The starting design is a 93-residue helical minibinder set against a histidine kinase from Spirochaetota, possibly just one domain of that protein.

Target sequence: MNSSAQSCVLIVEDEDSIRLTLRDYLKNKGYNVIVASDGVGAIKQLLDNDVALIVSDYRMDTLGGDYWIRFLKEYCRDKRVIITSGFLKPEFPIPFPVLYKPFDYSELERMIAEALRGNGVGQ

Starting binder: SSNSNLTPSDRVLIEFLQAASRDMRKLRRKAESEEGVDEEDLEELERRVRRLVEEFREEFAKKGGDPDMADFIEKMILEMVRDLKEEMRRLMQ

The binder's opening loop and helix 1 lie along a target helix bearing Val40, Ile43, Lys44, Leu47 and Asp48. Binder helix 3 covers the target's loop residue Leu63 and a helix bearing Tyr67, Arg70, Phe71, Glu74 and Tyr75. All structures and binding effects here come from prediction, not measurement. Each step edits the parent, meaning the best design so far.

## Step 1: Phe72Tyr

Binder Phe72, in helix 3, rests against target Arg70, Phe71, Glu74 and Tyr75. The binder is altered by Phe72Tyr, and its predicted grip is greatly loosened. No reliable pose emerges. Tyrosine adds only a hydroxyl, so the site may lack room or a hydrogen-bond partner for it.

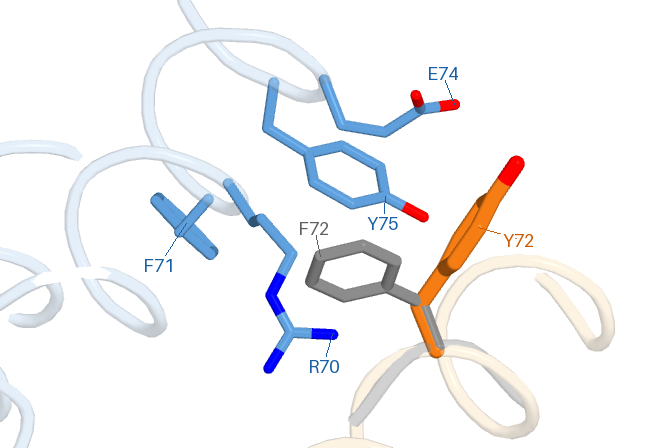
Phe72Tyr overlaid on the parent's pose, with the old side chain gray, the new one orange, and target Arg70, Phe71, Glu74 and Tyr75 blue. Throughout, dashed lines are the polar contacts of just the one model drawn; the text goes by what most predictions agree on, which may be fewer bonds.

## Step 2: Met76Val

Binder Met76, a turn further along, touches target Leu63 and Tyr67. There is reason to expect that Met76Val makes binding neither stronger nor weaker, so the parent stays. Valine keeps Tyr67 but loses Leu63. Binder Ile73 also leaves target Phe71, and binder Lys75 nears the like-charged target Arg70. These apparent costs do not explain the even result.

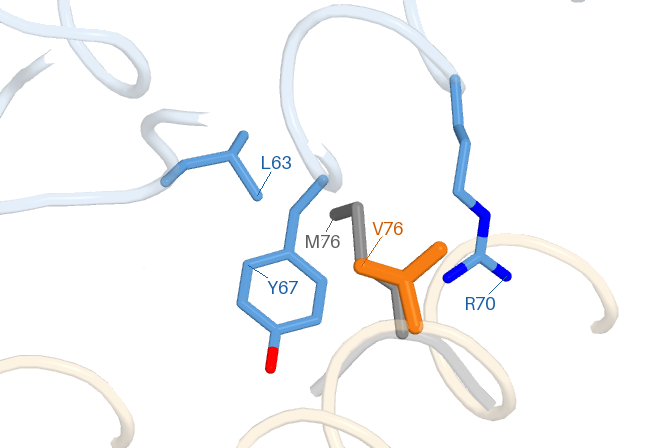
Met76Val with target Leu63, Tyr67 and Arg70.

## Step 3: Met76Phe

The same methionine, lying against target Leu63 and Tyr67, now becomes aromatic. For the Met76Phe variant, we'd expect binding to be weaker than the parent's. Its placement on the target is uncertain. A rigid ring is probably too bulky for a space that accepts methionine or valine.

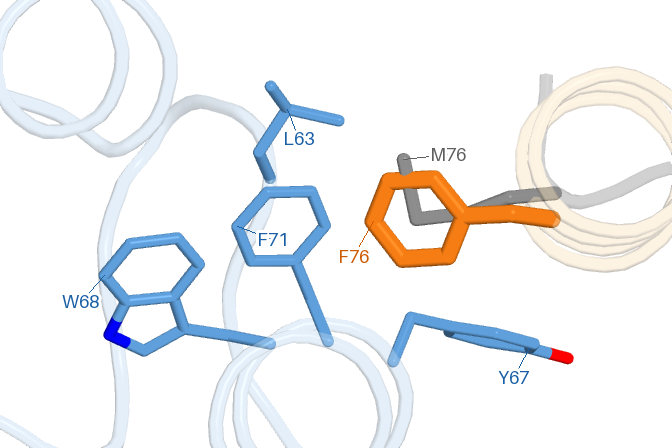
Met76Phe with target Leu63, Tyr67, Trp68 and Phe71.

## Step 4: Asp83His

Binder Asp83, in helix 3, hydrogen-bonds to target Tyr67. The predicted binding outcome for Asp83His, compared with the parent, is a loss. The variant has no dependable pose. A carboxylate is a good acceptor for a tyrosine hydroxyl, and the larger, mostly neutral histidine may not reproduce that bond.

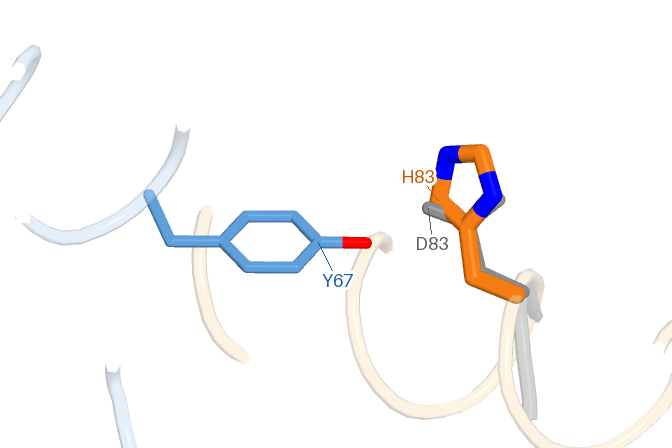
Asp83His overlaid on the parent's pose, beside target Tyr67.

## Step 5: Phe72Lys

We return to binder Phe72 and its seat against target Arg70, Phe71, Glu74 and Tyr75. With Phe72Lys introduced, the predicted affinity falls sharply. The complex cannot be modelled with confidence. Lysine could in principle pair with Glu74, but it gives up the ring's broad nonpolar face and brings positive charge toward Arg70.

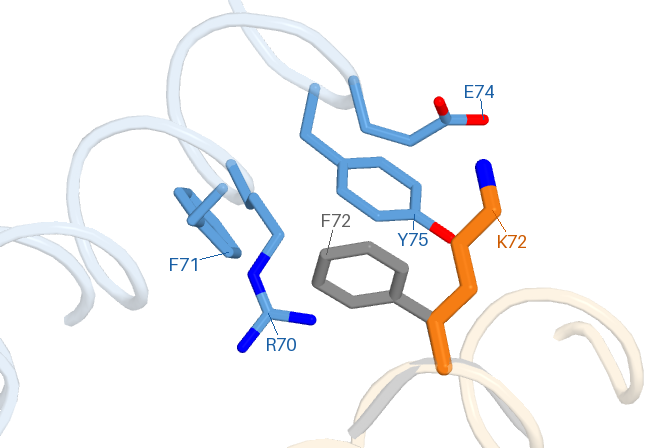
Lys72 replacing Phe72, overlaid on the parent's pose with target Arg70, Phe71, Glu74 and Tyr75.

## Step 6: Leu13Ser

Binder Leu13, in helix 1, only grazes target Leu47. The binder is altered by Leu13Ser, and its modelled grip is much loosened. No convincing pose remains. So faint a contact hardly explains this; leucine may instead support the binder's own fold, since serine is small, polar and less suited to helices.

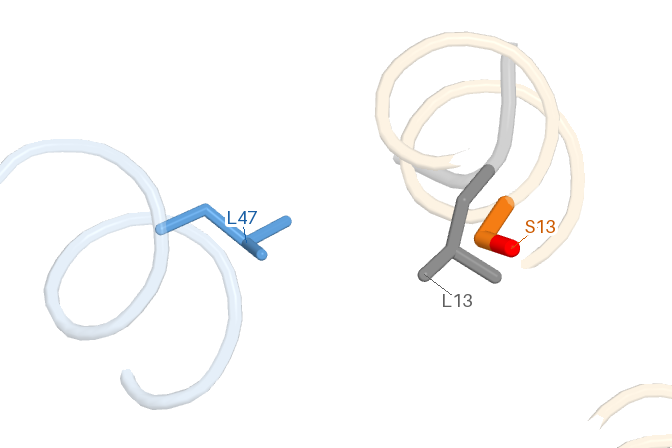
Leu13Ser near target Leu47.

## Step 7: Met76Leu

Binder Met76 still lies against target Leu63 and Tyr67. There is reason to expect that Met76Leu makes binding much stronger, and this variant becomes the parent. Leucine touches Tyr67 but not Leu63, just as valine does, so contacts alone do not explain the gain. Plausibly leucine is less flexible than methionine, more comfortable in a helix than valine, and easier to fit than phenylalanine.

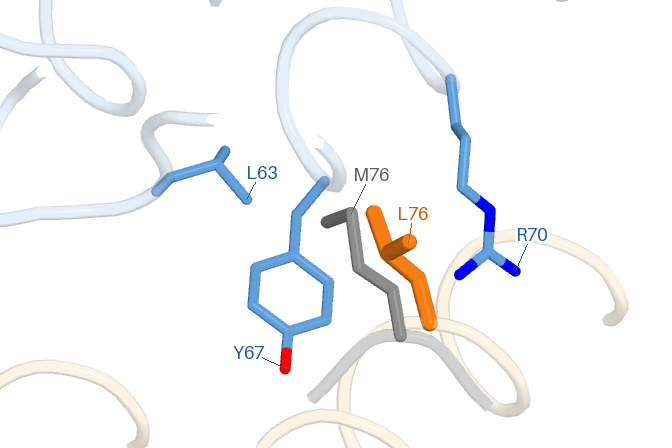
Met76Leu with target Leu63, Tyr67 and Arg70.

## Step 8: Ile73Leu

Binder Ile73, in helix 3, leans on target Phe71. For the Ile73Leu variant, we'd expect weaker binding than the parent's. Leucine makes no lasting contact with the target. The two residues are isomers, but moving the branch one carbon outward apparently spoils the fit against the ring.

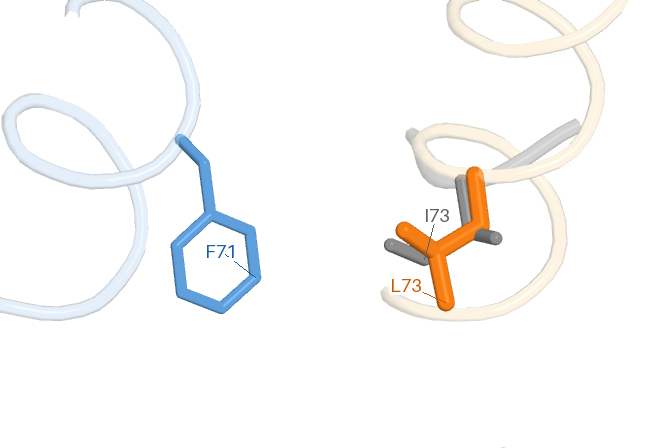
Ile73Leu beside target Phe71.

## Step 9: Met69Phe

In the parent, binder Met69 of helix 3 packs against target Tyr75 and shares a backbone hydrogen bond with it. The predicted outcome for Met69Phe is a loss in binding. The new ring touches target Phe71 and Tyr75, but the hydrogen bond disappears and binder Phe72 loses target Arg70. The added bulk seems to disturb its neighbors.

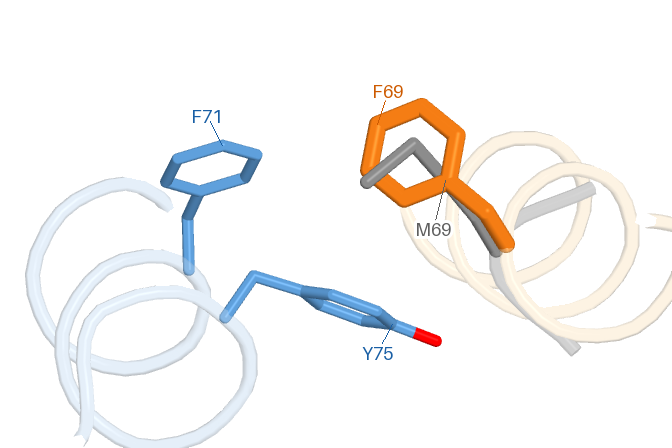
Met69Phe with target Phe71 and Tyr75.

## Step 10: Phe72Tyr with Leu76

Binder Phe72 still meets target Arg70, Phe71, Glu74 and Tyr75, now in a parent carrying Leu76. With Phe72Tyr introduced, the computed affinity drops steeply. Again no trustworthy pose results. The same response in two backgrounds suggests that the hydroxyl itself is the trouble.

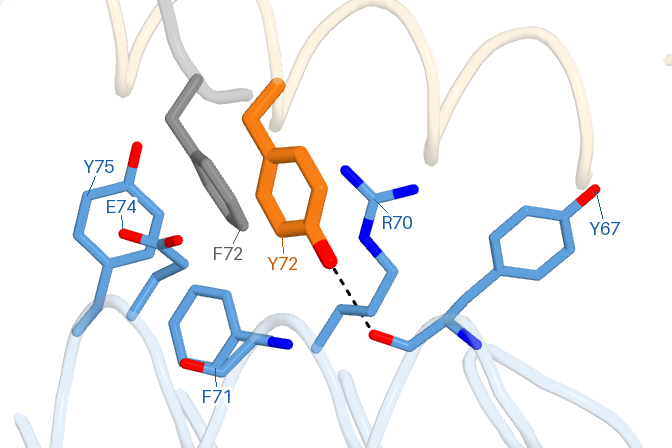
Phe72Tyr with target Tyr67, Arg70, Phe71, Glu74 and Tyr75.

## Step 11: Arg28Lys

Binder Arg28, in helix 1, has no consistent target contact. The binder is altered by Arg28Lys, and its predicted grip is tightened, so the edit is carried forward. Lysine hydrogen-bonds to the backbone of target Asp61. Its compact charged tip may suit this loop better than arginine's broad one.

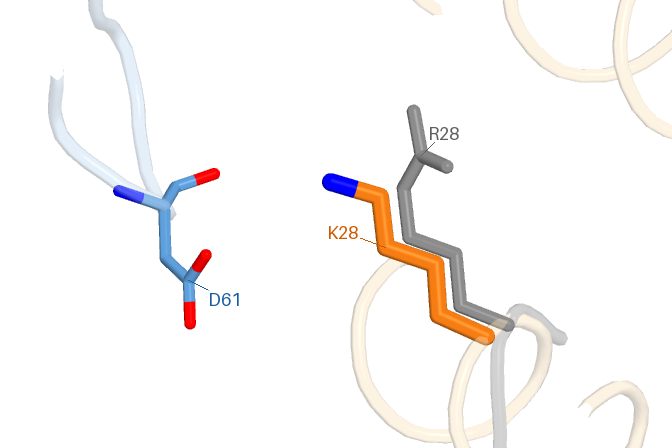
Arg28Lys beside target Asp61.

## Step 12: Ser21Thr

In this parent, binder Ser21 of helix 1 sits against target Thr62. There is reason to expect that Ser21Thr makes binding stronger, and it joins Leu76 and Lys28 in the parent. The partner is still Thr62. Threonine keeps the hydroxyl and adds a methyl group, which probably makes the same contact snugger.

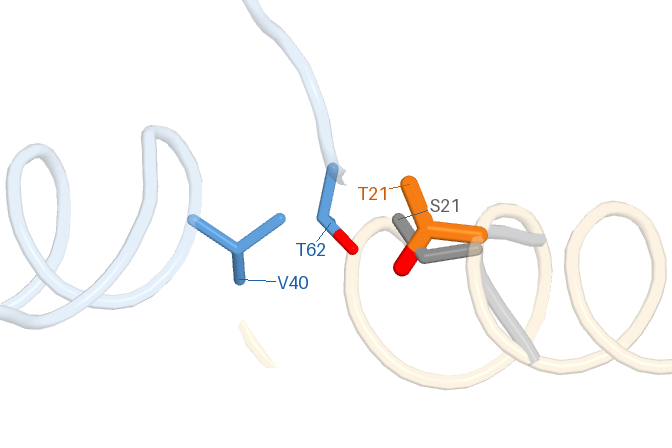
Ser21Thr with target Val40 and Thr62.

## Step 13: Leu6Val

Binder Leu6, in the opening loop, now nestles against target Lys44, Leu47 and Asp48. For the Leu6Val variant, we'd expect binding far weaker than the parent's. Valine touches only Asp48, and neighboring binder Asn5 loses its hydrogen bonds and packing with that residue. Leucine's longer reach likely anchors the loop and holds its polar groups in place.

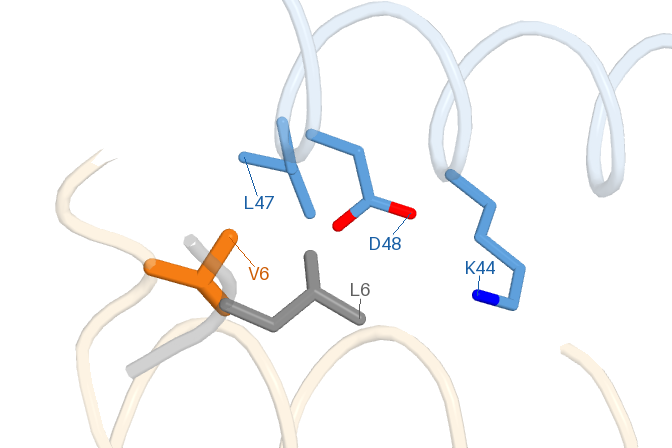
Leu6Val with target Lys44, Leu47 and Asp48.

## Step 14: Lys75Glu

Binder Lys75, in helix 3, just brushes target Arg70. The predicted binding outcome for Lys75Glu is a wash, and the parent is retained. Glutamate finds no stable partner on the target. Reversing a charge near arginine looks attractive, but a side chain lying mostly in water probably gains little.

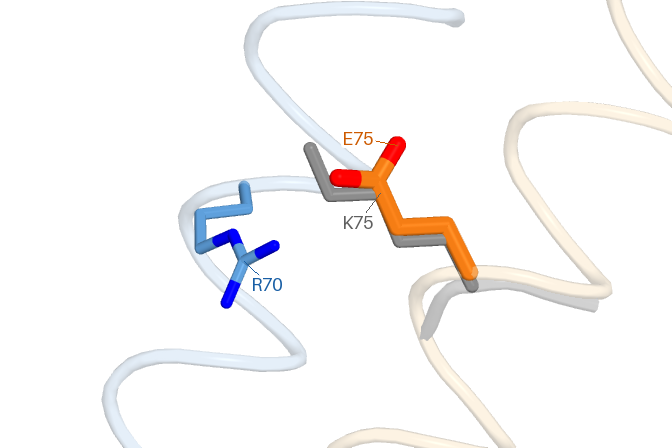
Lys75Glu near target Arg70.

## Step 15: Phe72Arg

Binder Phe72 remains seated against target Arg70, Phe71, Glu74 and Tyr75. With Phe72Arg introduced, the modelled affinity falls a long way. The binder's position becomes uncertain. Arginine's flat end can stack on rings, but together with tyrosine and lysine it suggests that this site wants a wholly nonpolar occupant.

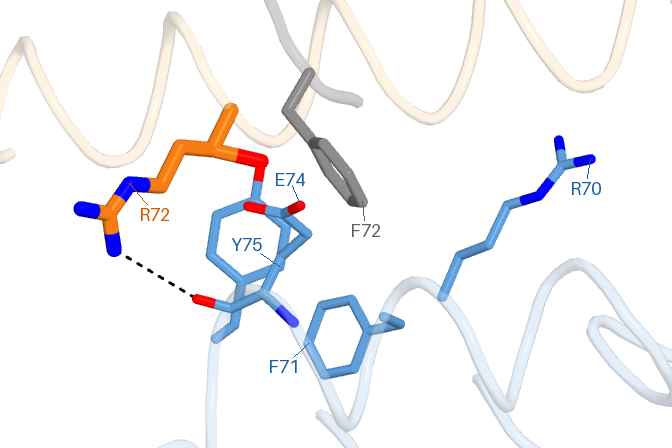
Phe72Arg with target Arg70, Phe71, Glu74 and Tyr75.

## Step 16: Ile73Met

Binder Ile73 contacts target Phe71. The binder is altered by Ile73Met, and its predicted grip is kept about as it was, so isoleucine stays. Methionine preserves the Phe71 contact. Its unbranched chain can presumably bend toward the ring in a way leucine cannot.

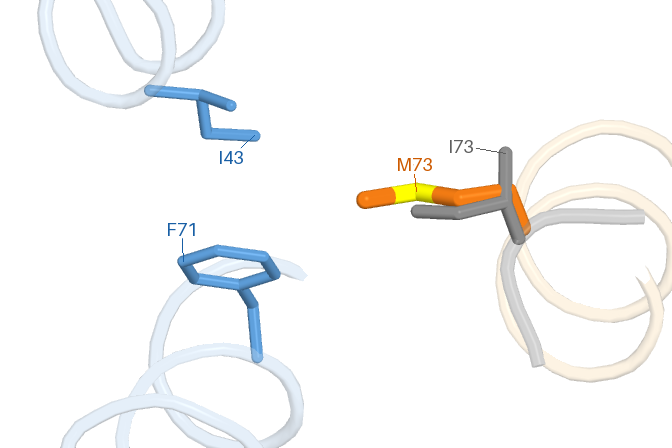
Ile73Met with target Ile43 and Phe71.

## Step 17: Thr21Val

Binder Thr21 rests on target Thr62. There is reason to expect that Thr21Val makes binding weaker. Valine touches target Val40 as well as Thr62, and binder Met24 also reaches Thr62. Binder Arg25 trades its hydrogen bond to Thr62 for salt bridges with target Asp38 and Asp61. The extra contacts do not account for the loss. Since valine nearly matches threonine in shape, the missing hydroxyl is the likelier cause.

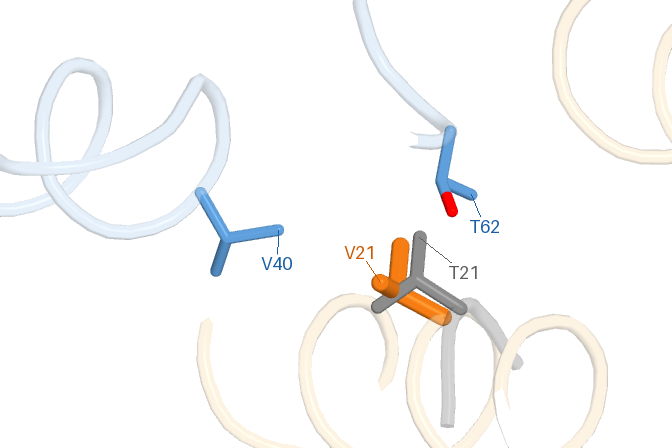
Thr21Val with target Val40 and Thr62.

## Step 18: Asp10Asn

Binder Asp10, in helix 1, lies against target Leu47. For the Asp10Asn variant, we'd expect binding on par with the parent's, and the edit is not kept. Asparagine holds the same contact, which apparently needs no charge. Elsewhere, binder Leu6 gains a backbone hydrogen bond to target Asp48 and binder Lys28 a salt bridge to target Asp61, while binder Arg25 loses its bond to target Thr62.

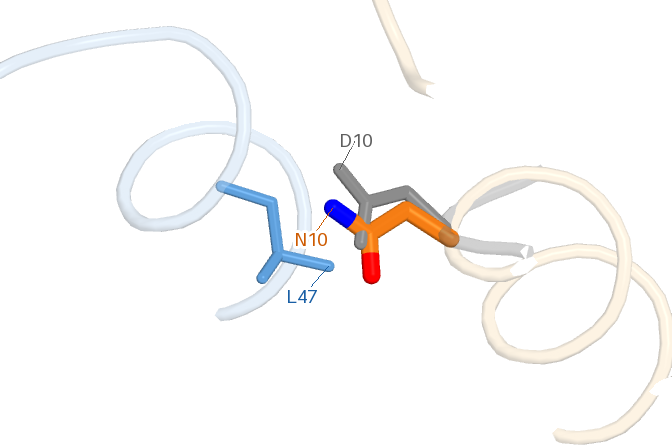
Asp10Asn beside target Leu47.

## The resulting design

The best design carries Ser21Thr, Arg28Lys and Met76Leu. It is predicted to bind far better than the start, and its interface is modelled with confidence.

Final binder: SSNSNLTPSDRVLIEFLQAATRDMRKLKRKAESEEGVDEEDLEELERRVRRLVEEFREEFAKKGGDPDMADFIEKLILEMVRDLKEEMRRLMQ

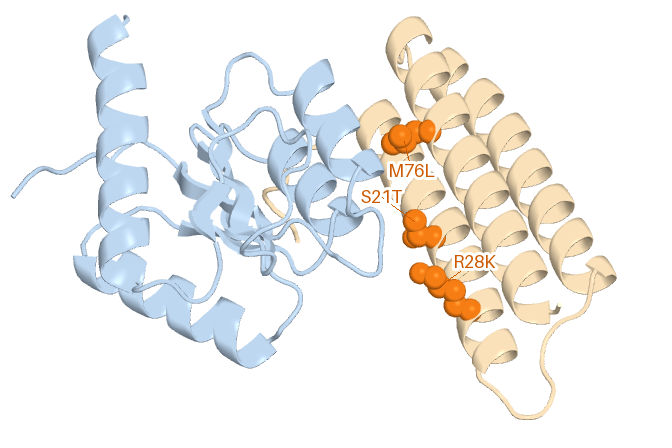
The final complex, with the target pale blue, the binder pale orange, and side chains that differ from the start as orange spheres.

## What this target wants

Along binder helix 3, the predictions favor closely fitted nonpolar side chains: phenylalanine at 72 against target Arg70, Phe71, Glu74 and Tyr75, leucine at 76 against target Tyr67, and isoleucine or methionine at 73 against target Phe71. They prefer methionine to phenylalanine at 69, and aspartate to histidine at 83, which hydrogen-bonds to target Tyr67.

In the binder's opening loop and helix 1, they favor leucine at 6 and 13, threonine at 21 beside target Thr62, and lysine at 28. The hydrogen bond from Lys28 to target Asp61 is not a steady feature of the final model, so that explanation remains tentative. Binder Ile14, Leu17, Glu79 and Met80 also contribute contacts but are untested, while the charges at binder positions 10 and 75 seem to matter little.

The predictions argue against a hydroxyl or positive charge at binder position 72, phenylalanine at 69 or 76, leucine at 73, valine at 21, and shrinking Leu6 or Leu13. Overall, they favor small refinements of shape over added bulk or a greater number of contacts.